User: The target is Protein yippee-like, from Gnathostomata.

Target sequence: MVKVTKSKTFQAYLPNCHRTYSCVHCRAHLANHDELISKSFQGSQGRAYLFNSVVNVGCGPAEERVLLTGLHAVADIYCENCKTTLGWKYEHAFESSQKYKEGKFIIELAHMVKDNGWE

Starting binder: QSKRERALEVMEQIVQLQREPVGREEAQERSRQLRRRLEAIEEEAERAGDEEDEEFLSLMRSYSGEKNPEEALRRIAALLRQ

Predicted structure:
């Protein structure tokens, strides 16, 4: 029986479909690179990325905070699998100029690794 | 007083506002006023165009979304004094 060439080609193609970020502690998938909005954020542990959406992430309670950009409601986020802290979510932005962050997630680079689909 | 010093003073007032037990409407109005002052300093720096101001603006933008304004202030102040 001849080996199915389609399956080998399919496997080689799959890593290029999604570049992923995973939890540094437990390797749970957190986000796809395609959902990355910005690399130009900072958190307490250094550089942070803003994502449009994430997976395997839990949210704490939202709290109102006065940021350098105005009043926001933010919630800490954590890895749902291992409970390690990851960053925060912008639950609400009270200034219209800041609405683009609403519903978006910050994950600090210290808490994630490039896991799949990277060369 | 330099642009950097004025900006740090505004950030200190943002930290103090976060600590105050004020209602949402007051917090929103006062934070809007502080943000306007910070924006005016940033615009002044953009118009001046010198290298120190560009580094300052880049640093401010990277911390503009930090969820803890006291931490943002500490990090920015430390980096500006290097």
């Amino acid at each position: 029986m001849v080996k199915v060439t389609k399956s080998k080609t399919f496997q080689a193609y799959l890593p290029n479909c999604h570049r992923t970020y995973s939890c540094v502690h437990c390797r749970a998938h957190l986000a796809n690179h395609d959902e990355l909005i910005s690399k130009s954020f900072q958190g307490s542990q250094g550089r942070a990325y803003l994502f449009n959406s994430v997976v395997n992430v839990g949210c704490g309670p939202a709290e109102e905070r006065v940021l350098l950009t105005g009043l926001h409601a933010v919630a800490d986020i954590y890895c749902e699998n291992c409970k390690t802290t990851l960053g925060w979510k912008y639950e609400h932005a009270f200034e219209s100029s800041q609405k683009y962050k609403e519903g978006k997630f910050i994950i600090e680079l210290a808490h994630m690794v490039k896991d799949n689909g990277w060369e | 007083q330099s642009k950097r010093e004025r900006a740090l003073e505004v950030m200190e007032q943002i930290v103090q506002l976060q600590r105050e037990p004020v209602g949402r409407e007051e917090a929103q109005e006062r934070s809007r006023q502080l943000r306007r002052r910070l924006e005016a300093i940033e615009e002044e720096a953009e118009r001046a165009g010198d290298e120190e101001d560009e580094e300052f603006l880049s640093l401010m933008r990277s911390y503009s979304g930090e969820k803890n304004p006291e931490e943002a202030l500490r990090r920015i102040a430390a980096l500006l004094r290097q």

Expert: All structures and binding outcomes here are predictions, with no affinity measurements behind them.

User: The first trial is I14V, in the binder's helix 1, where I14 packs against target V66 and L68. What happens?

Expert: The variant is predicted to bind much more weakly. Valine keeps those contacts and adds target L67, while binder Q28 loses its hydrogen bond to the target F94 backbone. The contacts alone do not explain so large a drop.

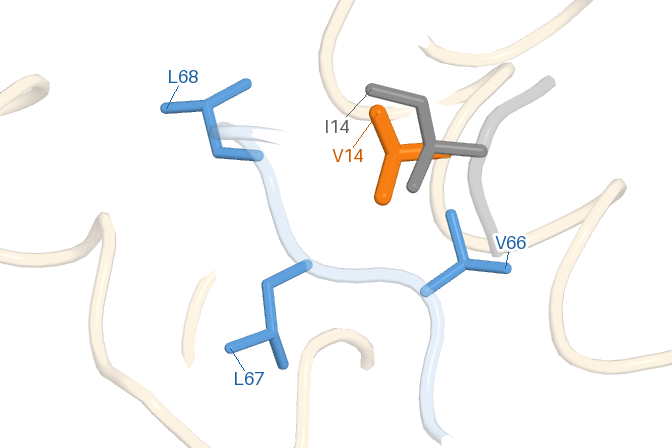
I14V beside target V66, L67 and L68, with the old side chain gray, the new one orange and target residues blue. Dashes in these pictures mark polar contacts in a single prediction; the description keeps to bonds found in a majority of the models.

User: What about Y63S+G65F? Binder Y63, in helix 3, rests on target Q42, and the backbone of loop residue G65 hydrogen-bonds to target Y90.

Expert: Predicted binding is far weaker, and no reliable complex emerges. Serine removes an aromatic surface and phenylalanine may crowd the loop, but their effects cannot be separated.

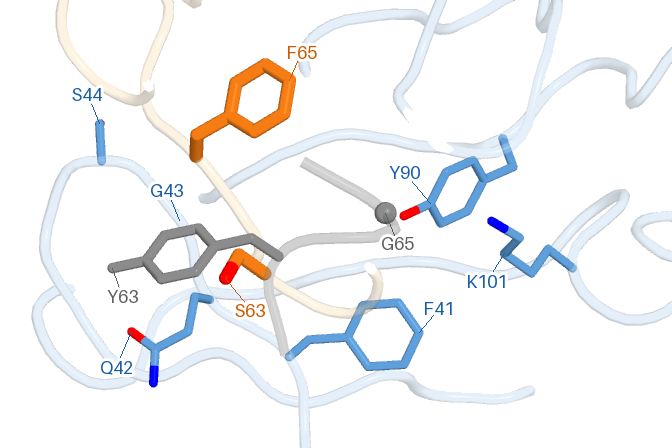
Y63S+G65F overlaid on the baseline pose, near target Q42 and Y90.

User: Next is Q18L+A27I. Q18, in helix 1, lies against target R65 and hydrogen-bonds to the target V66 backbone. A27, in helix 2, grazes target L71.

Expert: This pair is predicted to bind much more weakly, with its placement uncertain. Leucine cannot make glutamine's side-chain hydrogen bond, though the bulkier isoleucine could also contribute.

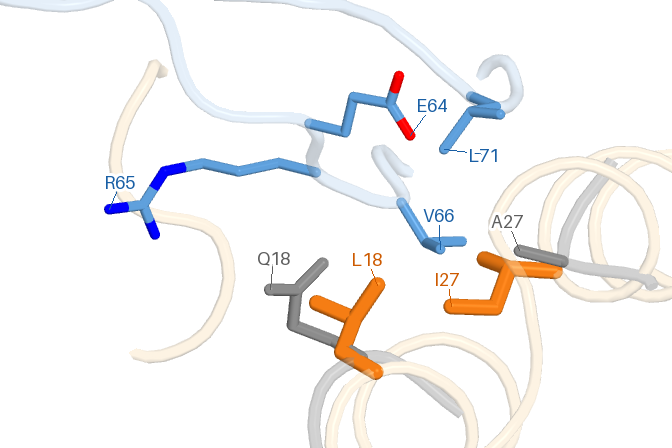
Q18L+A27I overlaid on the baseline pose, near target R65, V66 and L71.

User: And Q18L+Q28E? Besides Q18's bond to target V66, this involves Q28 in helix 2, which touches target F94 and hydrogen-bonds to its backbone.

Expert: The prediction is much weaker binding, without a dependable pose. Both replacements remove a hydrogen-bond donor, and glutamate brings negative charge near target E95. Either could be responsible.

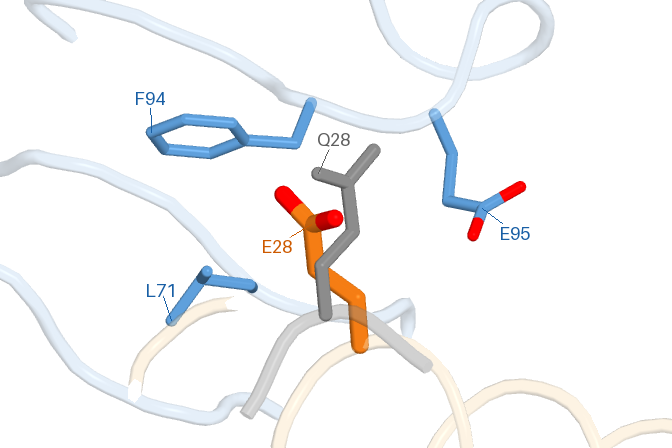
Q28E with target L71, F94 and E95.

User: How does I14D fare, at the isoleucine that meets target V66 and L68?

Expert: It is predicted to bind far more weakly and finds no convincing position. Burying a charge against nonpolar residues is probably costly. Together with the valine result, this suggests the site needs both hydrophobicity and sufficient size.

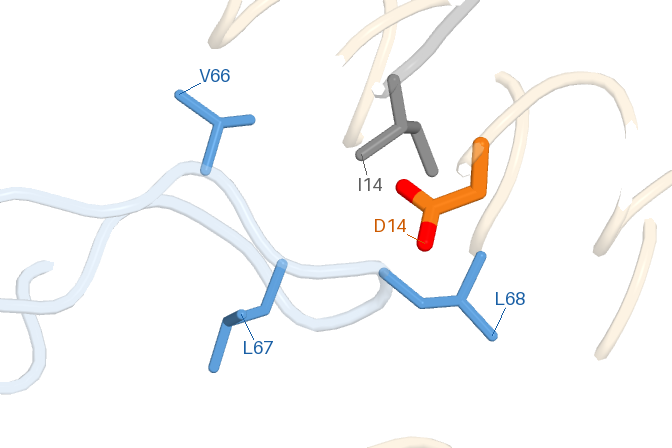
I14D with target V66, L67 and L68.

User: Take Q18R+K67A. Q18 contacts target R65 and V66, while K67, in the binder's loop, forms a salt bridge with target D76 and lies against target W88.

Expert: Much weaker binding is predicted, and the docking is unresolved. Arginine may be repelled by target R65, and alanine cannot form the salt bridge. This trial does not apportion the loss.

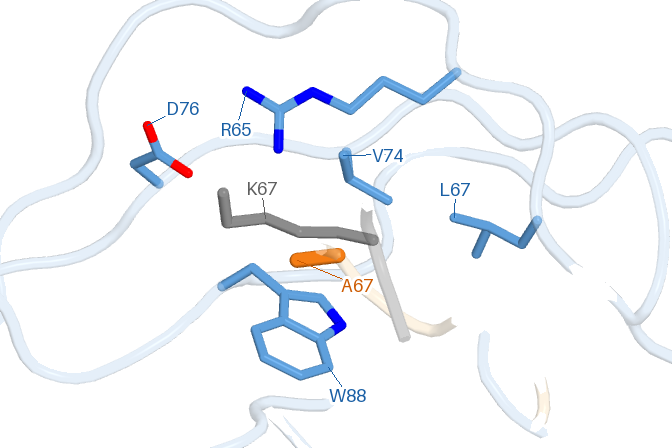
K67A with target R65, D76 and W88.

User: What does E66L do? This binder loop glutamate only brushes target Q42, G43, S44, L67, W88 and Y90.

Expert: The variant is predicted to bind more tightly and becomes the baseline. Leucine settles against target Q42 and G43, and binder P69 now meets target L67 and L68. Binder I14 loses contact with target V66, and binder S64 loses its backbone hydrogen bond to target T69. The likely benefit is removing a charge that had no partner.

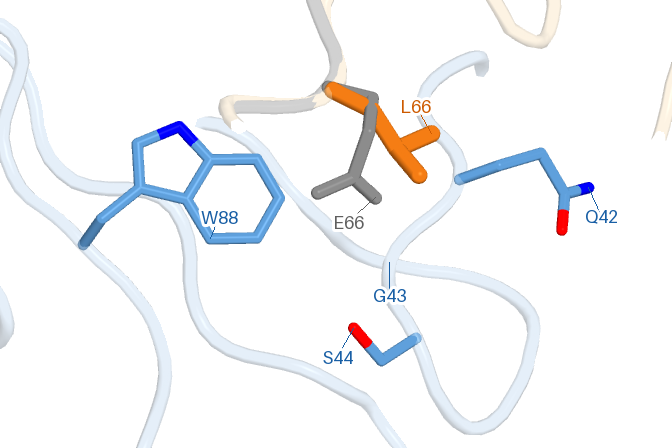
E66L with target Q42, G43, S44 and W88.

User: Now S62A+K67R. S62, in helix 3, makes a backbone-to-backbone hydrogen bond with target Q42. K67 contacts target D76 and W88 and, in this baseline, bonds to the target R65 backbone.

Expert: The pair is predicted to bind much more weakly. Alanine keeps the backbone bond and arginine keeps the salt bridge, but arginine loses lysine's other contacts and sits close to the positive target R65. Binder L66 also leaves target Q42, and binder P69 leaves target L67 and L68. Repulsion may disturb the loop, although S62A could share the blame.

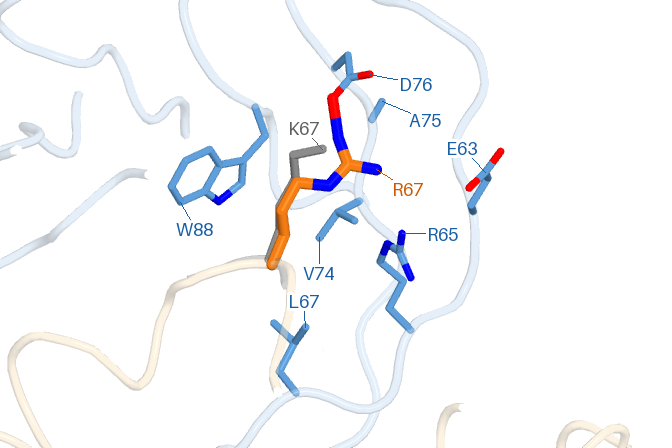
K67R with target R65, D76 and W88.

User: What about Q18M alone, replacing the glutamine that touches target R65 and bonds to the target V66 backbone?

Expert: Predicted binding falls sharply, leaving no trustworthy pose. Methionine is similar in size but has no amide, which suggests that the hydrogen bond matters more than filling the space.

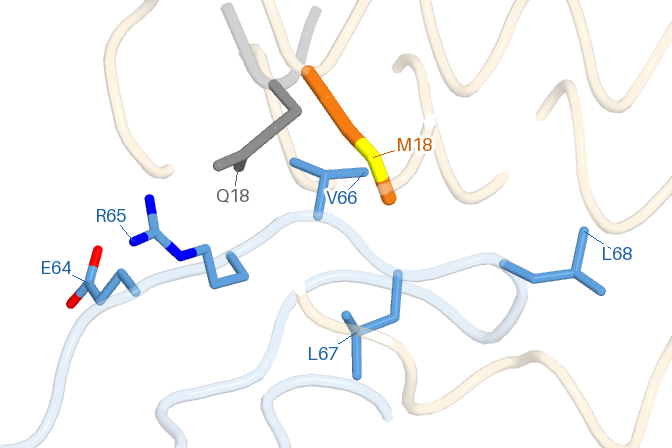
Q18M with target E64, R65 and V66.

User: The next trial is Q18W+S64E. Q18 has those same contacts, and S64, in helix 3, hardly reaches target L68 and T69.

Expert: This design is predicted to bind far more weakly. Glutamate packs against target F41, L68 and T69, hydrogen-bonds to T69 and forms a salt bridge with target K101. Tryptophan, however, only skims target V66, and binder K67 loses its hold on target W88 and the R65 backbone. Losing Q18 may outweigh the new contacts, but S64E is not tested alone.

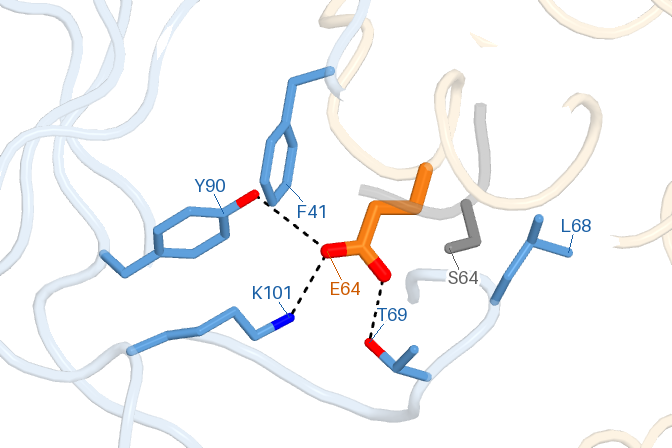
S64E with target F41, L68, T69 and K101.

User: And R32D? R32, in helix 2, lies against target E95 and forms a salt bridge with it.

Expert: Binding is predicted to be much weaker, with no clear binding mode. Reversing the charge probably turns attraction to target E95 into repulsion.

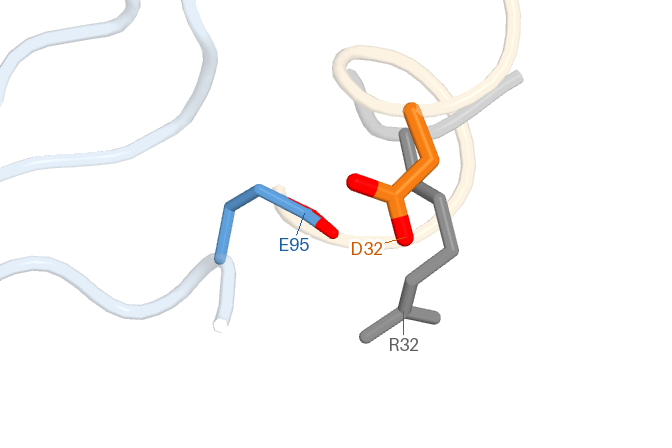
R32D with target E95.

User: Consider Y63S+K67M. Y63 rests on target Q42, and K67 engages target R65, D76 and W88.

Expert: The variant is predicted to bind much more weakly and cannot be placed reliably. Methionine keeps lysine's nonpolar length without its charge, while serine gives up the tyrosine ring. Either loss might explain the result.

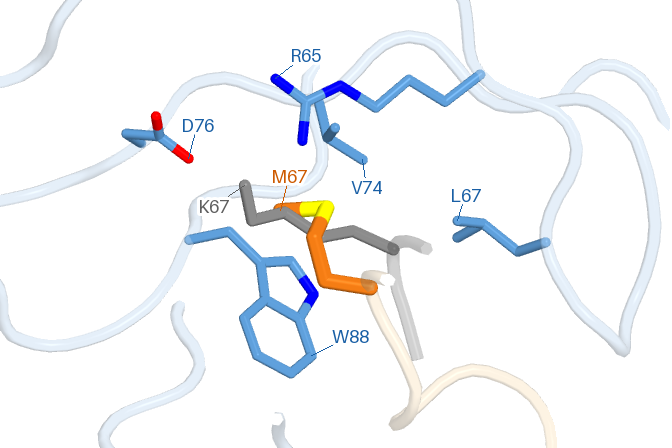
K67M with target R65, D76 and W88.

User: How about L66F, where the loop leucine sits against target Q42 and G43?

Expert: Predicted binding is about the same, so the baseline keeps leucine. The ring additionally reaches target S44 and W88, and binder I14 and S64 regain their contacts with target V66 and T69. Meanwhile, binder P69 and A72 lose their packing around target L68. These gains and losses appear to cancel.

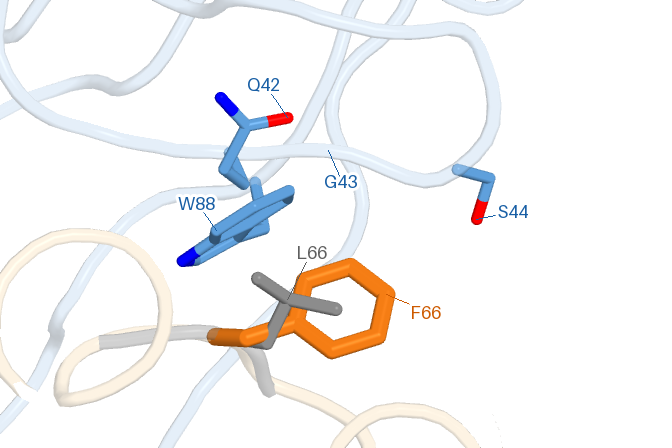
L66F with target Q42, G43, S44 and W88.

User: What happens with I14A+L17A in helix 1? I14 currently touches target L68, and L17 touches target V66.

Expert: Far weaker binding is predicted, and no credible complex forms. Two alanines probably leave this hydrophobic patch poorly covered, though L17's own contribution is unknown.

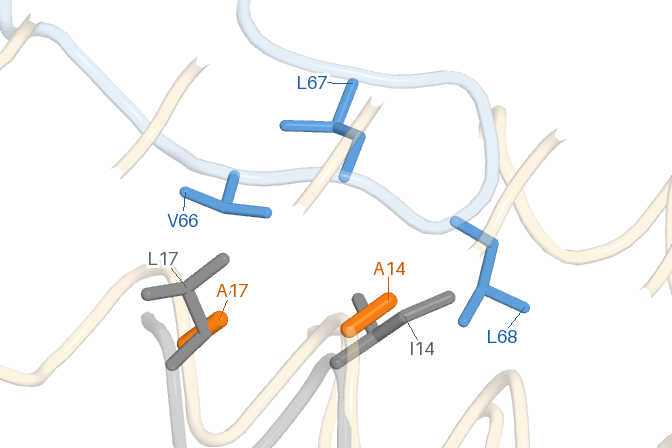
I14A+L17A overlaid on the baseline pose, near target V66, L67 and L68.

User: Next comes S62N+G65N. The backbones of these binder residues hydrogen-bond to target Q42 and Y90, respectively.

Expert: They yield a design predicted to bind much more weakly, with an uncertain pose. Asparagine can make backbone bonds too, so crowding or a changed loop shape is a plausible cause. Neither replacement is isolated.

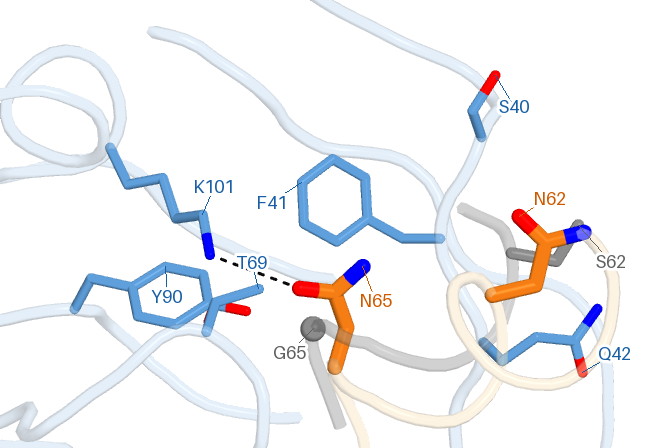
S62N+G65N with target F41, Q42, T69 and Y90.

User: And Q28I+R61T? Q28 now lies against target F94, while R61, in helix 3, makes only glancing contact with target S40.

Expert: This variant is predicted to bind far more weakly, with no settled position. Both new residues branch near the backbone and may suit helices less well. Isoleucine also removes a polar group near target E95, but the cause remains unclear.

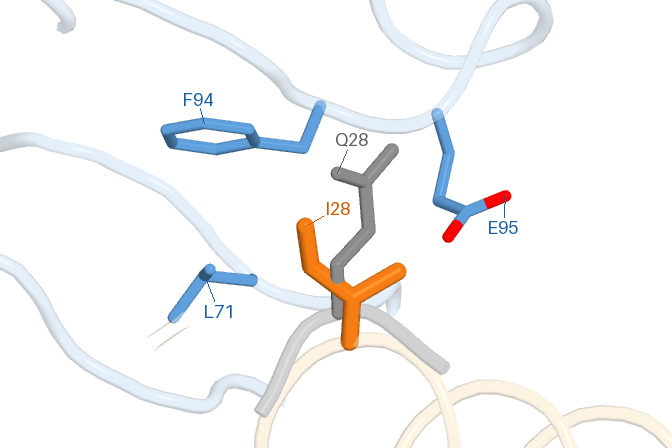
Q28I with target L71, F94 and E95.

User: What about L66N+N68D, both in the loop? L66 packs against target Q42 and G43, and N68 just brushes target R65.

Expert: The pair is predicted to bind more tightly and becomes the baseline. N66 hydrogen-bonds to the target Q42 backbone, while D68 still makes only slight contact with target R65. Binder Q28 and R32 lose packing against target F94 and E95, respectively. The new hydrogen bond may help, as may aspartate's attraction to the nearby arginine, but neither replacement can be credited alone.

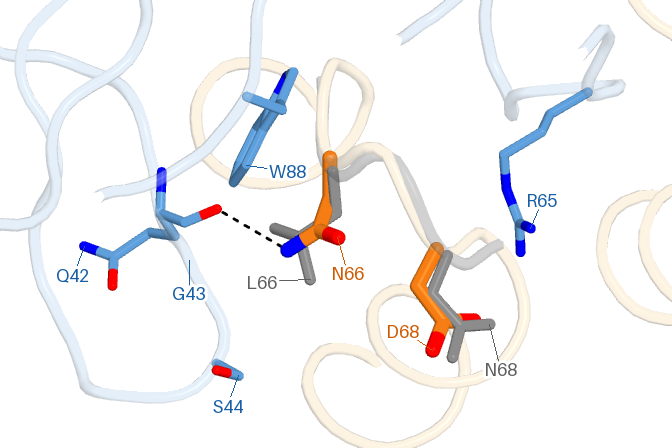
L66N+N68D with target Q42, G43, S44 and R65.

User: What does K67A do on this baseline? The lysine bonds to the target R65 backbone, pairs with target D76 and lies against target W88.

Expert: It is predicted to bind more weakly, so lysine stays. Alanine keeps the R65 and W88 contacts but loses the salt bridge. Binder I14, A27 and Q28 gain packing, while binder P69 and A72 lose theirs around target L68. The missing charge pair is the likely cause. The drop is smaller than with Q18R+K67A, though the baselines differ.

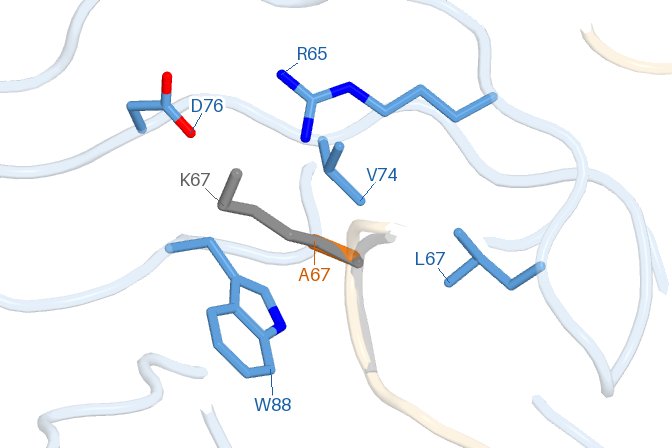
K67A with target R65, V74, D76 and W88.

User: Which design is best overall?

Expert: The one carrying E66N+N68D relative to the start, reached by way of leucine at position 66. It is predicted to bind much more tightly than the starting binder, and its modelled interface is confident.

Final binder: QSKRERALEVMEQIVQLQREPVGREEAQERSRQLRRRLEAIEEEAERAGDEEDEEFLSLMRSYSGNKDPEEALRRIAALLRQ

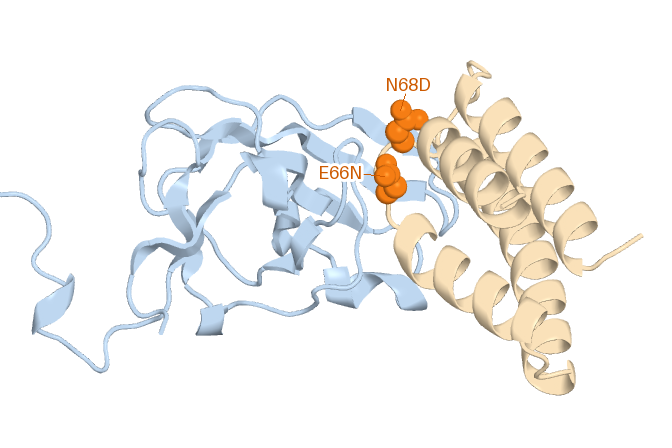
The whole final complex, with the target pale blue, the binder pale orange and side chains that differ from the start as orange spheres.

User: What does this target want from a binder?

Expert: The predictions favor hydrophobic cover for target V66 and L68, supplied by binder M11, I14, L17, P69 and A72, with isoleucine preferred at 14. They favor glutamine at binder position 18, bonding to the target V66 backbone; every variant without it is predicted to bind much more weakly.

Positive side chains suit the target's acidic residues: binder R24 faces target E64, R32 faces target E95, and K67 faces target D76. Binder Q28 adds hydrogen bonds to target F94 and E95.

Near target Q42 and Y90, the predictions favor keeping binder S62, Y63 and G65, although these are changed only in pairs. Binder position 66 accepts varied neutral side chains, with asparagine best when accompanied by D68.

The predictions argue against shrinking or charging binder I14, placing an acid at 32, or removing the charge at 67. They also caution against trading established interactions for extra contacts, which do not by themselves mean tighter predicted binding.